# Mutating an antibody Fv against an RHS repeat protein

Target, an RHS repeat protein from Gammaproteobacteria: IPEGVIRTDDERTHRYHYDSRHRLVHYTRTQYAEPLVESRYLYDPLGRRVAKRVWRRERDLTGWMSLSRKPEVTWYGWDGDRLATIQHDRTRI

Starting Fv (heavy chain H: and light chain L:, each numbered sequentially): VH: DVQLQESGPGLVKPSQSLSLTCTVTGYSITSGSRWNWIRQFPGNELEWMGYISSSGRTNYNPSLKSRISITRDTSKNQFFLQLNPVTTEDTATYYCAREDKEKAGFDYWGQGTLVTVSA VL: DIKMTQSPSLMSASPGEKVTMTCSASSSVFYVYWYQQKPRSSPKPWIYLTSKLASGVPARFSGSGSGTSYSLTISSMEAEDAATYYCQQNSGGRSTFGAGTKLEIK

A model of the two together, with the target as the first chain:
């Protein structure tokens, strides 16, 4: 799997990983190694995005602690060449 | 070949101000990383005091409240600790340390300087 | 702040023994860091990101754990491993350290 693109600022590192067809498949955002966001992207055989899954920092009684166990999911529904629906699901434990 | 070196007075009277300098060689303090002060008490307990980031942002241990100030002089590649006022409970060995952005944790430490607070 | 509790505070091991010491966090952390300190020396980075060995650390050392429970293991004790080991977390940029485990050679 090819190495991704890394962008950084003072505190944060963004890592973008693309497949051999140059489609974004994995993204992470960290602050001093601490994960803030992780995303994964799913595509159909025609190269169209069908899902985006995002794990965000989970908040507890003392503040932000860990990435969530289940992702927020965005589904993309296609009708021929046309993006027909976008559906957002949030899954929590 | 990153090196950190603490300097400053080893003896401070109660109610006065403690001032220390960390001199960094082999790496620019504006190029990245967090630049930390950590102290070790006579009973060997370690306490993180705070940092100044490569962009000049600070973050302090709440237990030190408004007694602490961390500043820097980028032209000299130095950062500073000021603790005011001090009591005998501030007697400790003071370290400066680099916190790497990718690994985090403290990958380079100075050799430490003992500060005794005594009348 | 997240409290780090190390256990035991003091332990001894003979050469060749397996050594395990623990570090518990009062709430979940992403990573734990370990430092080795010998008398009259500054702490040395030993294990970072929970399980990765710092440069120069012998392969007999390992780290593991997740959530609130972490450990440092020496597969076979050597005399040079006698030292105090500190664990540390740094959630949100606010570091806290355990009180240390002093490891002595029998």
């Amino acid at each position: 799997i090819p190495e991704g693109v890394i962008r950084t600022d003072d505190e944060r590192t963004h890592r973008y990983h693309y497949d051999s067809r140059h489609r974004l498949v994995h993204y992470t955002r960290t602050q001093y190694a601490e994960p803030l966001v992780e995303s994964r992207y799913l595509y159909d055989p025609l190269g169209r995005r069908v899902a985006k899954r995002v794990w965000r920092r989970e908040r507890d009684l003392t503040g932000w602690m860990s990435l969530s166990r289940k992702p927020e999911v965005t589904w993309y529904g296609w009708d021929g060449d046309r993006l027909a629906t976008i559906q957002h699901d949030r899954t929590r434990i | 070949d990153v090196q950190l070196q603490e300097s400053g007075p080893g003896l401070v009277k109660p109610s006065q101000s403690l001032s220390l300098t960390c001199t960094v060689t082999g790496y620019s303090i504006t190029s990245g990383s967090r630049w930390n002060w950590i102290r070790q008490f006579p009973g060997n307990e370690l306490e993180w005091m705070g940092y100044i980031s490569s962009s000049g942002r600070t973050n302090y241990n709440p237990s030190l409240k408004s007694r602490i100030s961390i500043t820097r002089d980028t032209s000299k590649n130095q950062f500073f600790l000021q603790l005011n006022p001090v009591t005998t409970e501030d007697t400790a060995t003071y370290y400066c340390a680099r916190e790497d952005k990718e690994k985090a944790g403290f990958d380079y430490w100075g050799q430490g300087t003992l500060v005794t607070v005594s009348a | 702040d997240i409290k780090m509790t190390q256990s035991p505070s003091l332990m001894s091991a003979s050469p060749g023994e397996k050594v395990t010491m623990t570090c518990s966090a009062s709430s979940s952390v992403f990573y734990v860091y370990w430092y080795q300190q010998k008398p009259r020396s500054s702490p040395k980075p030993w294990i970072y990101l929970t399980s990765k060995l710092a440069s120069g650390v012998p392969a007999r050392f390992s780290g593991s754990g997740s959530g609130t429970s972490y450990s440092l293991t020496i597969s076979s004790m050597e005399a040079e491993d006698a030292a105090t080991y500190y664990c540390q977390q740094n959630s949100g940029g606010r570091s806290t350290f355990g009180a240390g485990t002093k490891l002595e050679i029998k």

All structures and binding effects here are computed rather than measured, reflecting how a structure prediction model judges each interface.

## Mutant 1

With the starting Fv as the parent, what do H:R34V, H:S53R and L:G92A do?

Result: Predicted affinity decreases sharply. In the parent, H:Arg34 forms a salt bridge with target Glu11 and meets target Tyr32 through packing and a backbone hydrogen bond. H:Ser53 hydrogen-bonds to target Asp10, and the L:Gly92 backbone to target Glu34. Valine cannot supply arginine's charge, but the mutant has no reliable pose, and the blame cannot be divided.

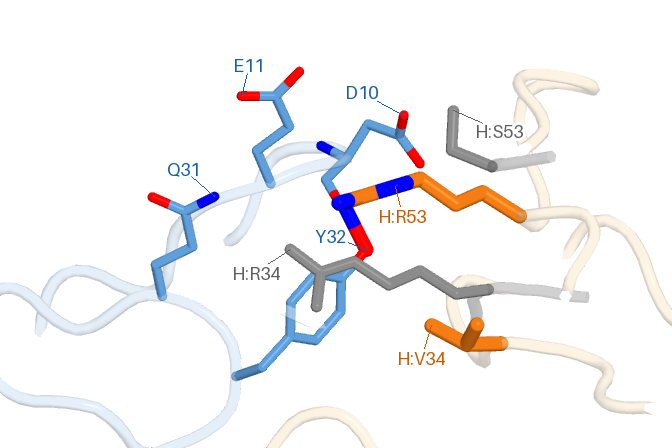
H:S53R and H:R34V near target Asp10, Glu11 and Tyr32, with old side chains gray, new ones orange and target residues blue. Each close-up shows one of several predicted models, with close polar atoms joined by dashes; the text goes by what most predictions agree on, which may be fewer bonds.

## Mutant 2

How does the parent respond to H:R34I, L:S28F and L:Y31A?

Result: The set is predicted to be very harmful. Isoleucine removes the charge facing target Glu11, alanine removes the ring resting on target Ala33, and phenylalanine adds bulk where L:Ser28 grazes target Met65. Any could matter, and the modelled complex is too uncertain to show new contacts.

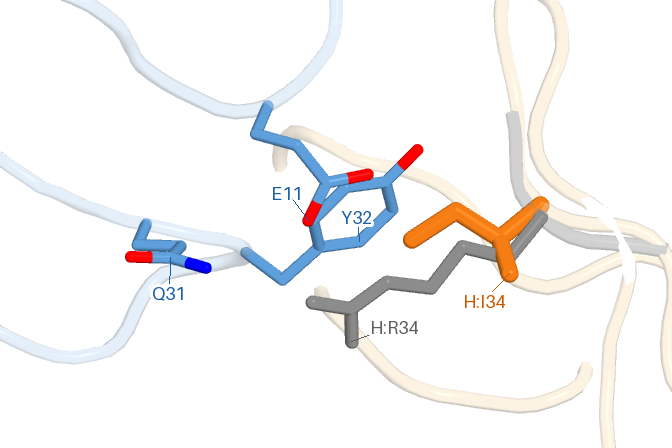
H:R34I laid onto the parent's pose, near target Glu11, Gln31 and Tyr32.

## Mutant 3

What follows from H:K101P with L:F30T?

Result: Predicted affinity is about unchanged, and the parent is kept. H:Lys101 packs against target Thr8, Glu11 and Tyr32 and hydrogen-bonds to the target backbone at Asp9 and Ala33; proline keeps only the Tyr32 packing. L:Phe30 covers target Glu34, Pro35, Met65 and Ser66, whereas threonine reaches only Pro35. The pose shifts, giving up contacts with target Asp10 but bringing L:Ile2 and L:Ser91 against target Trp64, which may compensate.

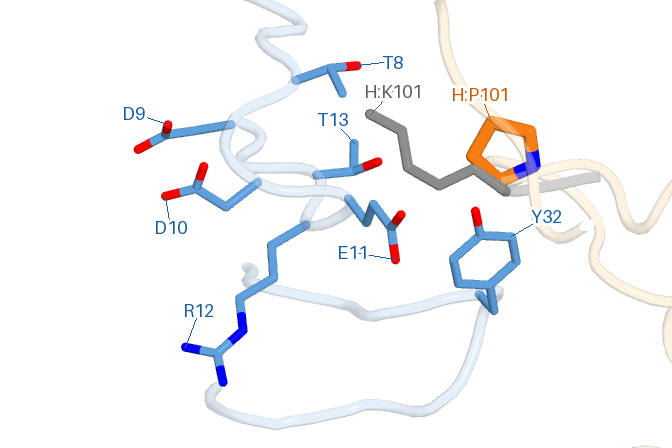
H:K101P beside target Thr8 through Thr13 and Tyr32.

## Mutant 4

What is the effect of H:K103Y and H:A104M in CDR-H3?

Result: Predicted affinity decreases. H:Lys103 only brushes target Ala33, while the small H:Ala104 sits against target Tyr32. Bulkier groups may crowd this spot, though no dependable pose is available to confirm it.

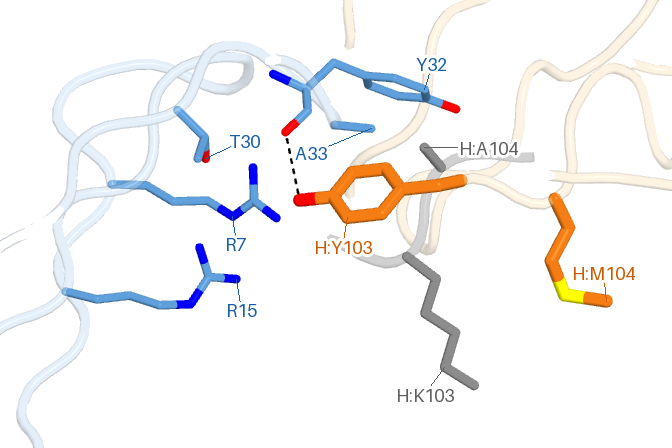
H:K103Y and H:A104M near target Arg15, Tyr32 and Ala33.

## Mutant 5

What does H:K101I do alone?

Result: Predicted affinity increases, and this mutant becomes the parent. Isoleucine gives up lysine's hydrogen bonds to the target backbone, keeps the packing against target Thr8, Glu11 and Tyr32, and adds target Arg12. Elsewhere, L:Phe30 loses target Met65. A compact, branched hydrocarbon seems to suit this CDR-H3 site better than a flexible, charged chain.

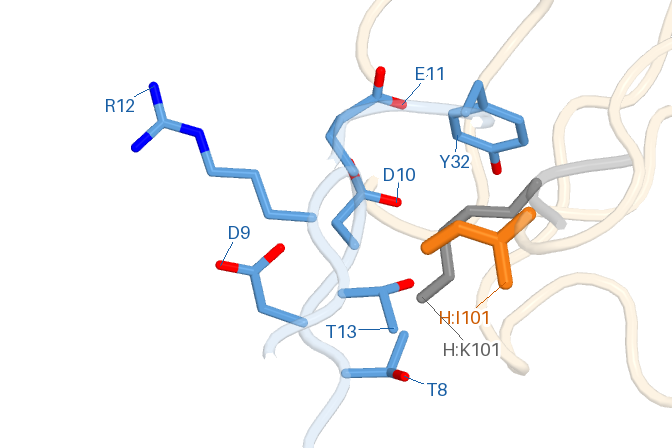
H:K101I beside target Thr8, Glu11, Arg12 and Tyr32.

## Mutant 6

How does the single mutation H:R34F fare?

Result: It is predicted to be very harmful, and the Fv can no longer be placed with confidence. Phenylalanine could in principle pack against target Tyr32, but it lacks the charge that pairs with target Glu11 and has no side-chain hydrogen-bond donors. This isolated change suggests that bulk alone cannot replace arginine in CDR-H1.

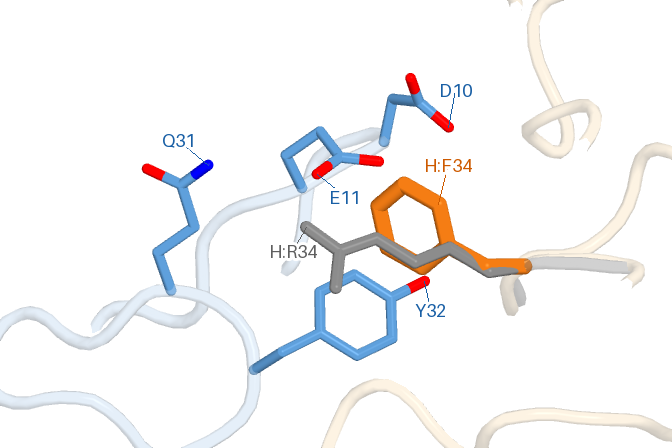
H:R34F laid onto the parent's pose, near target Asp10, Glu11 and Tyr32.

## Mutant 7

What happens with H:R34S and L:G92V?

Result: Predicted affinity falls steeply, leaving no trustworthy pose. Serine is short and neutral, so it cannot reproduce the salt bridge to target Glu11. Valine may also disturb the CDR-L3 backbone where L:Gly92 hydrogen-bonds to target Glu34, but its share is unknown.

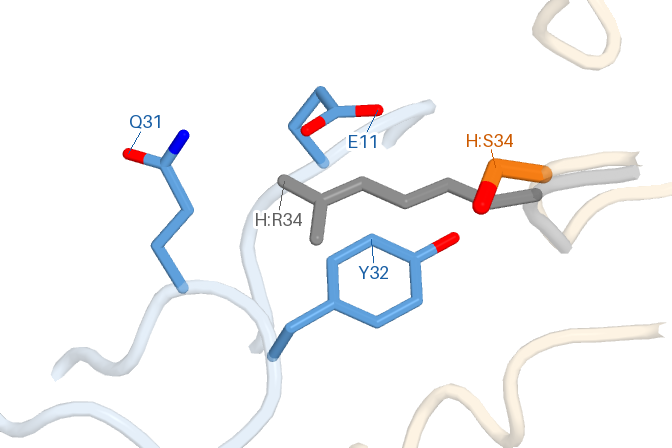
H:R34S laid onto the parent's pose, near target Glu11, Gln31 and Tyr32.

## Mutant 8

How do L:F30D and L:Y31F in CDR-L1 affect binding?

Result: A large decrease in affinity is predicted. L:Phe30 lies across target Glu34, Pro35, Trp64 and Ser66. Aspartate trades that packing for a salt bridge with target Arg57 and puts a negative charge near target Glu34. L:Phe31 still touches target Ala33 but loses tyrosine's hydrogen bond to its backbone. Repulsion and lost contacts probably outweigh both the salt bridge and a new backbone hydrogen bond between H:Ile101 and target Tyr32.

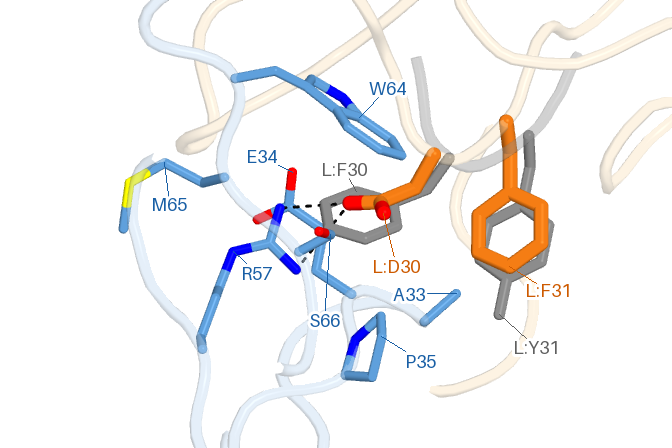
L:F30D and L:Y31F near target Ala33, Glu34, Pro35, Arg57 and Trp64.

## Mutant 9

What comes of combining H:S53G, H:S55R and L:S28N?

Result: The combination is predicted to be helpful and becomes the parent. Both CDR-H2 serines give up side-chain hydrogen bonds to target Asp10. H:Gly53 makes no lasting contact, while H:Arg55 retains packing and a backbone hydrogen bond there. L:Asn28 rests on target Trp64, as serine does. The contacts do not explain the gain, although a positive charge may suit the target's acidic Asp9–Glu11 loop.

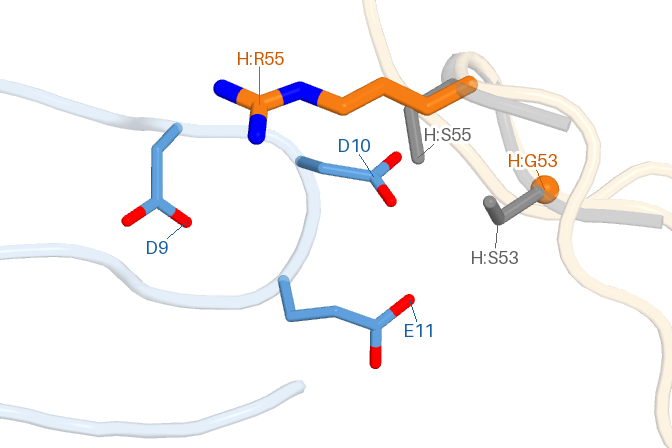
H:S55R and H:S53G beside target Asp9, Asp10 and Glu11.

## Mutant 10

What do H:I101F and H:A104Y do together?

Result: Predicted affinity decreases greatly. H:Ile101 fits against target Thr8, Asp10, Glu11 and Tyr32, and H:Ala104 meets that same tyrosine. The new arrangement is uncertain, but the aromatic rings may overfill the space. Mutant 4 also enlarges H:Ala104, though neither mutant tests it alone.

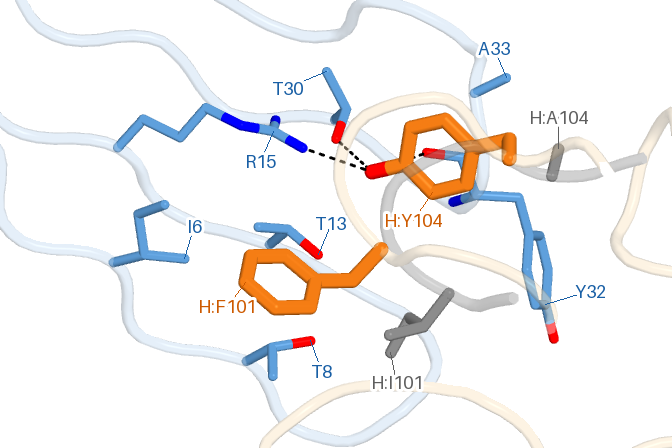
H:I101F and H:A104Y near target Thr8, Thr13, Arg15 and Tyr32.

## Mutant 11

Where do H:E99L, L:F30H and L:G92A lead?

Result: They are predicted to be strongly harmful. H:Leu99 preserves packing against target Tyr32, and L:His30 keeps phenylalanine's partners while adding a hydrogen bond to the target Met65 backbone. However, L:Ala92 loses the backbone hydrogen bond to target Glu34. Those from H:Ser33 and H:Arg34 to target Tyr32 also disappear, as does the bond from L:Tyr31 to target Ala33. Retained packing apparently cannot offset these polar losses.

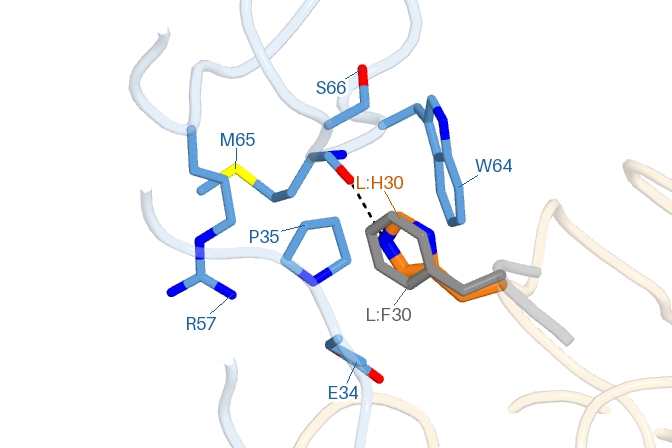
L:F30H beside target Glu34, Pro35, Trp64, Met65 and Ser66.

## Mutant 12

How does H:S33M with H:R55T compare with the parent?

Result: Predicted affinity is lower. H:Met33 loses serine's backbone hydrogen bond to target Tyr32, while H:Thr55 keeps arginine's contacts with target Asp10 and adds a hydrogen bond. H:Arg34 trades its bonds to target Glu11 and Tyr32 for one to the Asp10 backbone, and target Tyr32 gains H:Tyr51 but loses H:Glu99. Removing a positive charge beside the acidic loop may contribute.

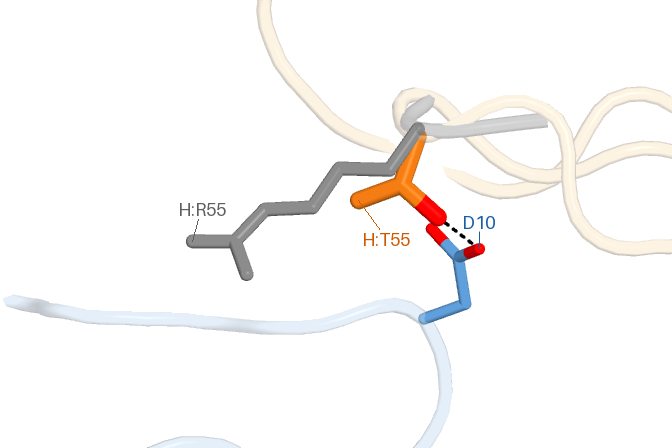
H:R55T beside target Asp10, with the parent laid onto the new pose.

## Mutant 13

What is the outcome of H:S54N, H:R55K and H:D100W?

Result: The set is predicted to be harmful. Where H:Ser54 bonds only to target Asp10, asparagine engages target Thr8 through Asp10. H:Lys55 adds packing against target Asp9, and H:Trp100 loses aspartate's faint contact with target Tyr32. H:Ser33 releases that tyrosine, while H:Arg34 and H:Tyr51 rearrange much as in mutant 12. These mixed changes offer no clear explanation.

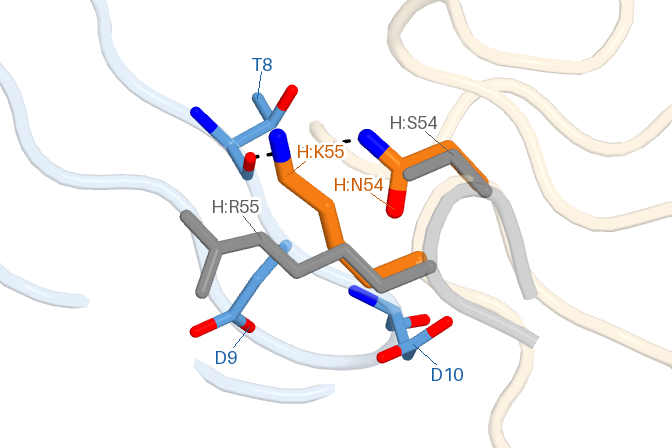
H:R55K and H:S54N near target Thr8, Asp9 and Asp10, with the parent laid onto the new pose.

## Mutant 14

What happens when H:R34N, H:I101Q and L:Y31L come together?

Result: Predicted affinity drops markedly, with no credible docking. Asparagine lacks the charge for target Glu11, glutamine puts a polar group where isoleucine packs against target Thr8 and Tyr32, and leucine has no hydroxyl for the target Ala33 backbone. Given mutant 6, losing H:Arg34 might be sufficient.

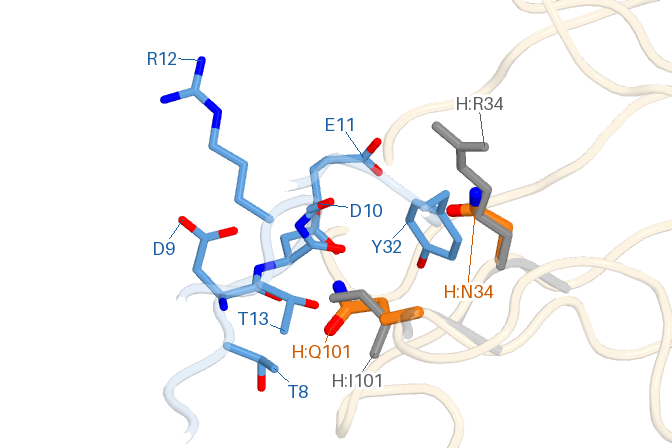
H:I101Q and H:R34N laid onto the parent's pose, near target Thr8, Glu11 and Tyr32.

## Mutant 15

How do H:S54Y and L:S91R fare?

Result: Predicted affinity increases, making this the new parent. In place of serine's bond to target Asp10, H:Tyr54 hydrogen-bonds to the side chain and backbone of target Thr8, packs against Asp9 and holds Asp10 through its own backbone. L:Arg91 lies against target Trp64, which serine scarcely reaches. Either longer side chain may help by filling out the interface.

H:Tyr51 engages target Tyr32 as H:Ser33 and H:Arg34 lose their backbone bonds to it. H:Arg34 also switches from target Glu11 to the Asp10 backbone, so its salt bridge appears dispensable.

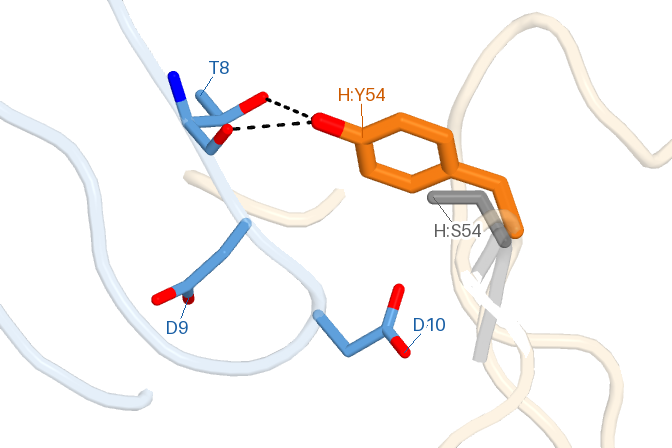
H:S54Y near target Thr8, Asp9 and Asp10, with the parent laid onto the new pose.

## Mutant 16

What do H:R34K, H:Y51F and H:R57A do?

Result: They are predicted to be severely harmful. H:Lys34 keeps the charge but loses arginine's hydrogen bond to target Asp10 and most of its packing. Lacking a hydroxyl, H:Phe51 only skims target Tyr32. H:Ala57 retains target Asp10 but loses the packing and salt bridge with Glu11. The precise polar ends of these side chains seem to matter, though none is tested separately here.

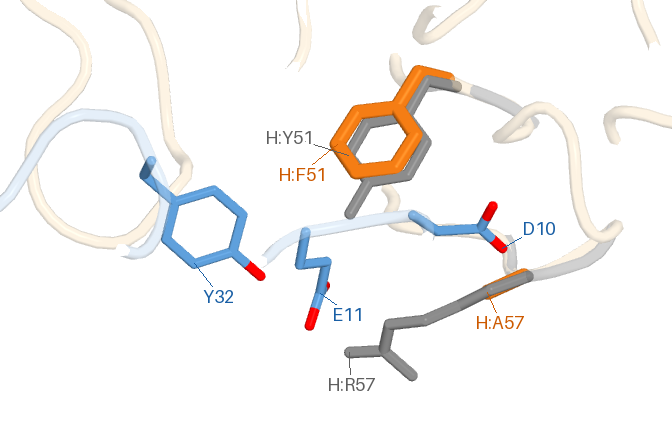
H:R57A and H:Y51F near target Asp10, Glu11 and Tyr32.

## Mutant 17

What is the effect of H:K103H, L:F30T and L:G92Y?

Result: Predicted affinity decreases, so the parent stays. H:His103, like lysine, hardly meets target Ala33. L:Thr30 keeps target Glu34 but loses Pro35, Trp64 and Ser66, and L:Tyr92 forfeits the backbone hydrogen bond to target Glu34. H:Ala104 gains packing against target Tyr32, and L:Arg91 gains a salt bridge with target Glu34 while approaching the like-charged target Arg57. Since mutant 3 tolerates L:F30T, its cost may depend on context, or L:G92Y may matter more.

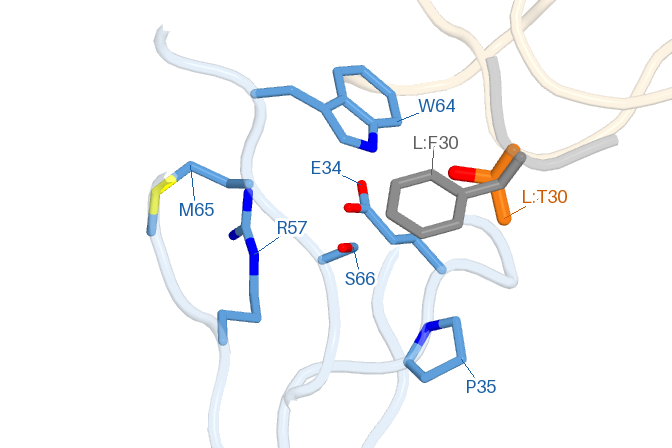
L:F30T beside target Glu34, Pro35, Trp64 and Ser66.

## The resulting design and what the target favors

Mutant 15 is the best overall, carrying H:S53G, H:S54Y, H:S55R, H:K101I, L:S28N and L:S91R. Its predicted affinity is far above that of the starting Fv, and its interface is modelled with moderate confidence.

Final Fv: VH: DVQLQESGPGLVKPSQSLSLTCTVTGYSITSGSRWNWIRQFPGNELEWMGYIGYRGRTNYNPSLKSRISITRDTSKNQFFLQLNPVTTEDTATYYCAREDIEKAGFDYWGQGTLVTVSA VL: DIKMTQSPSLMSASPGEKVTMTCSASSNVFYVYWYQQKPRSSPKPWIYLTSKLASGVPARFSGSGSGTSYSLTISSMEAEDAATYYCQQNRGGRSTFGAGTKLEIK

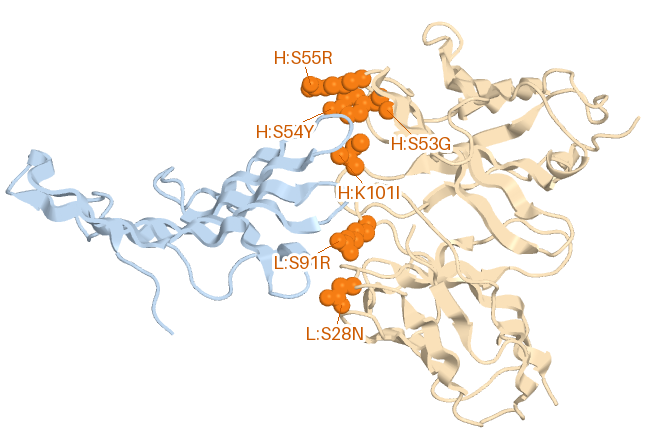
The whole final complex, with the target pale blue, the binder pale orange and side chains that differ from the start as orange spheres.

Around the target's acidic Asp9–Glu11 loop, the predictions favor arginines and hydrogen-bond donors: H:Arg34, H:Tyr54, H:Arg55 and H:Arg57. They also favor a branched hydrophobe, H:Ile101, against target Thr8, and the hydroxyl-bearing ring of H:Tyr51 against target Tyr32. On the light chain, they favor L:Phe30 and L:Tyr31 over target Ala33–Pro35, L:Asn28 and L:Arg91 against target Trp64, and L:Gly92 presenting its backbone to target Glu34. Only H:Arg34 and H:Ile101 are supported by single mutations; the rest are inferred from combinations.

The predictions argue against replacing H:Arg34, crowding CDR-H3 around H:Ala104, giving L:Gly92 a side chain, or placing a negative charge beside target Glu34.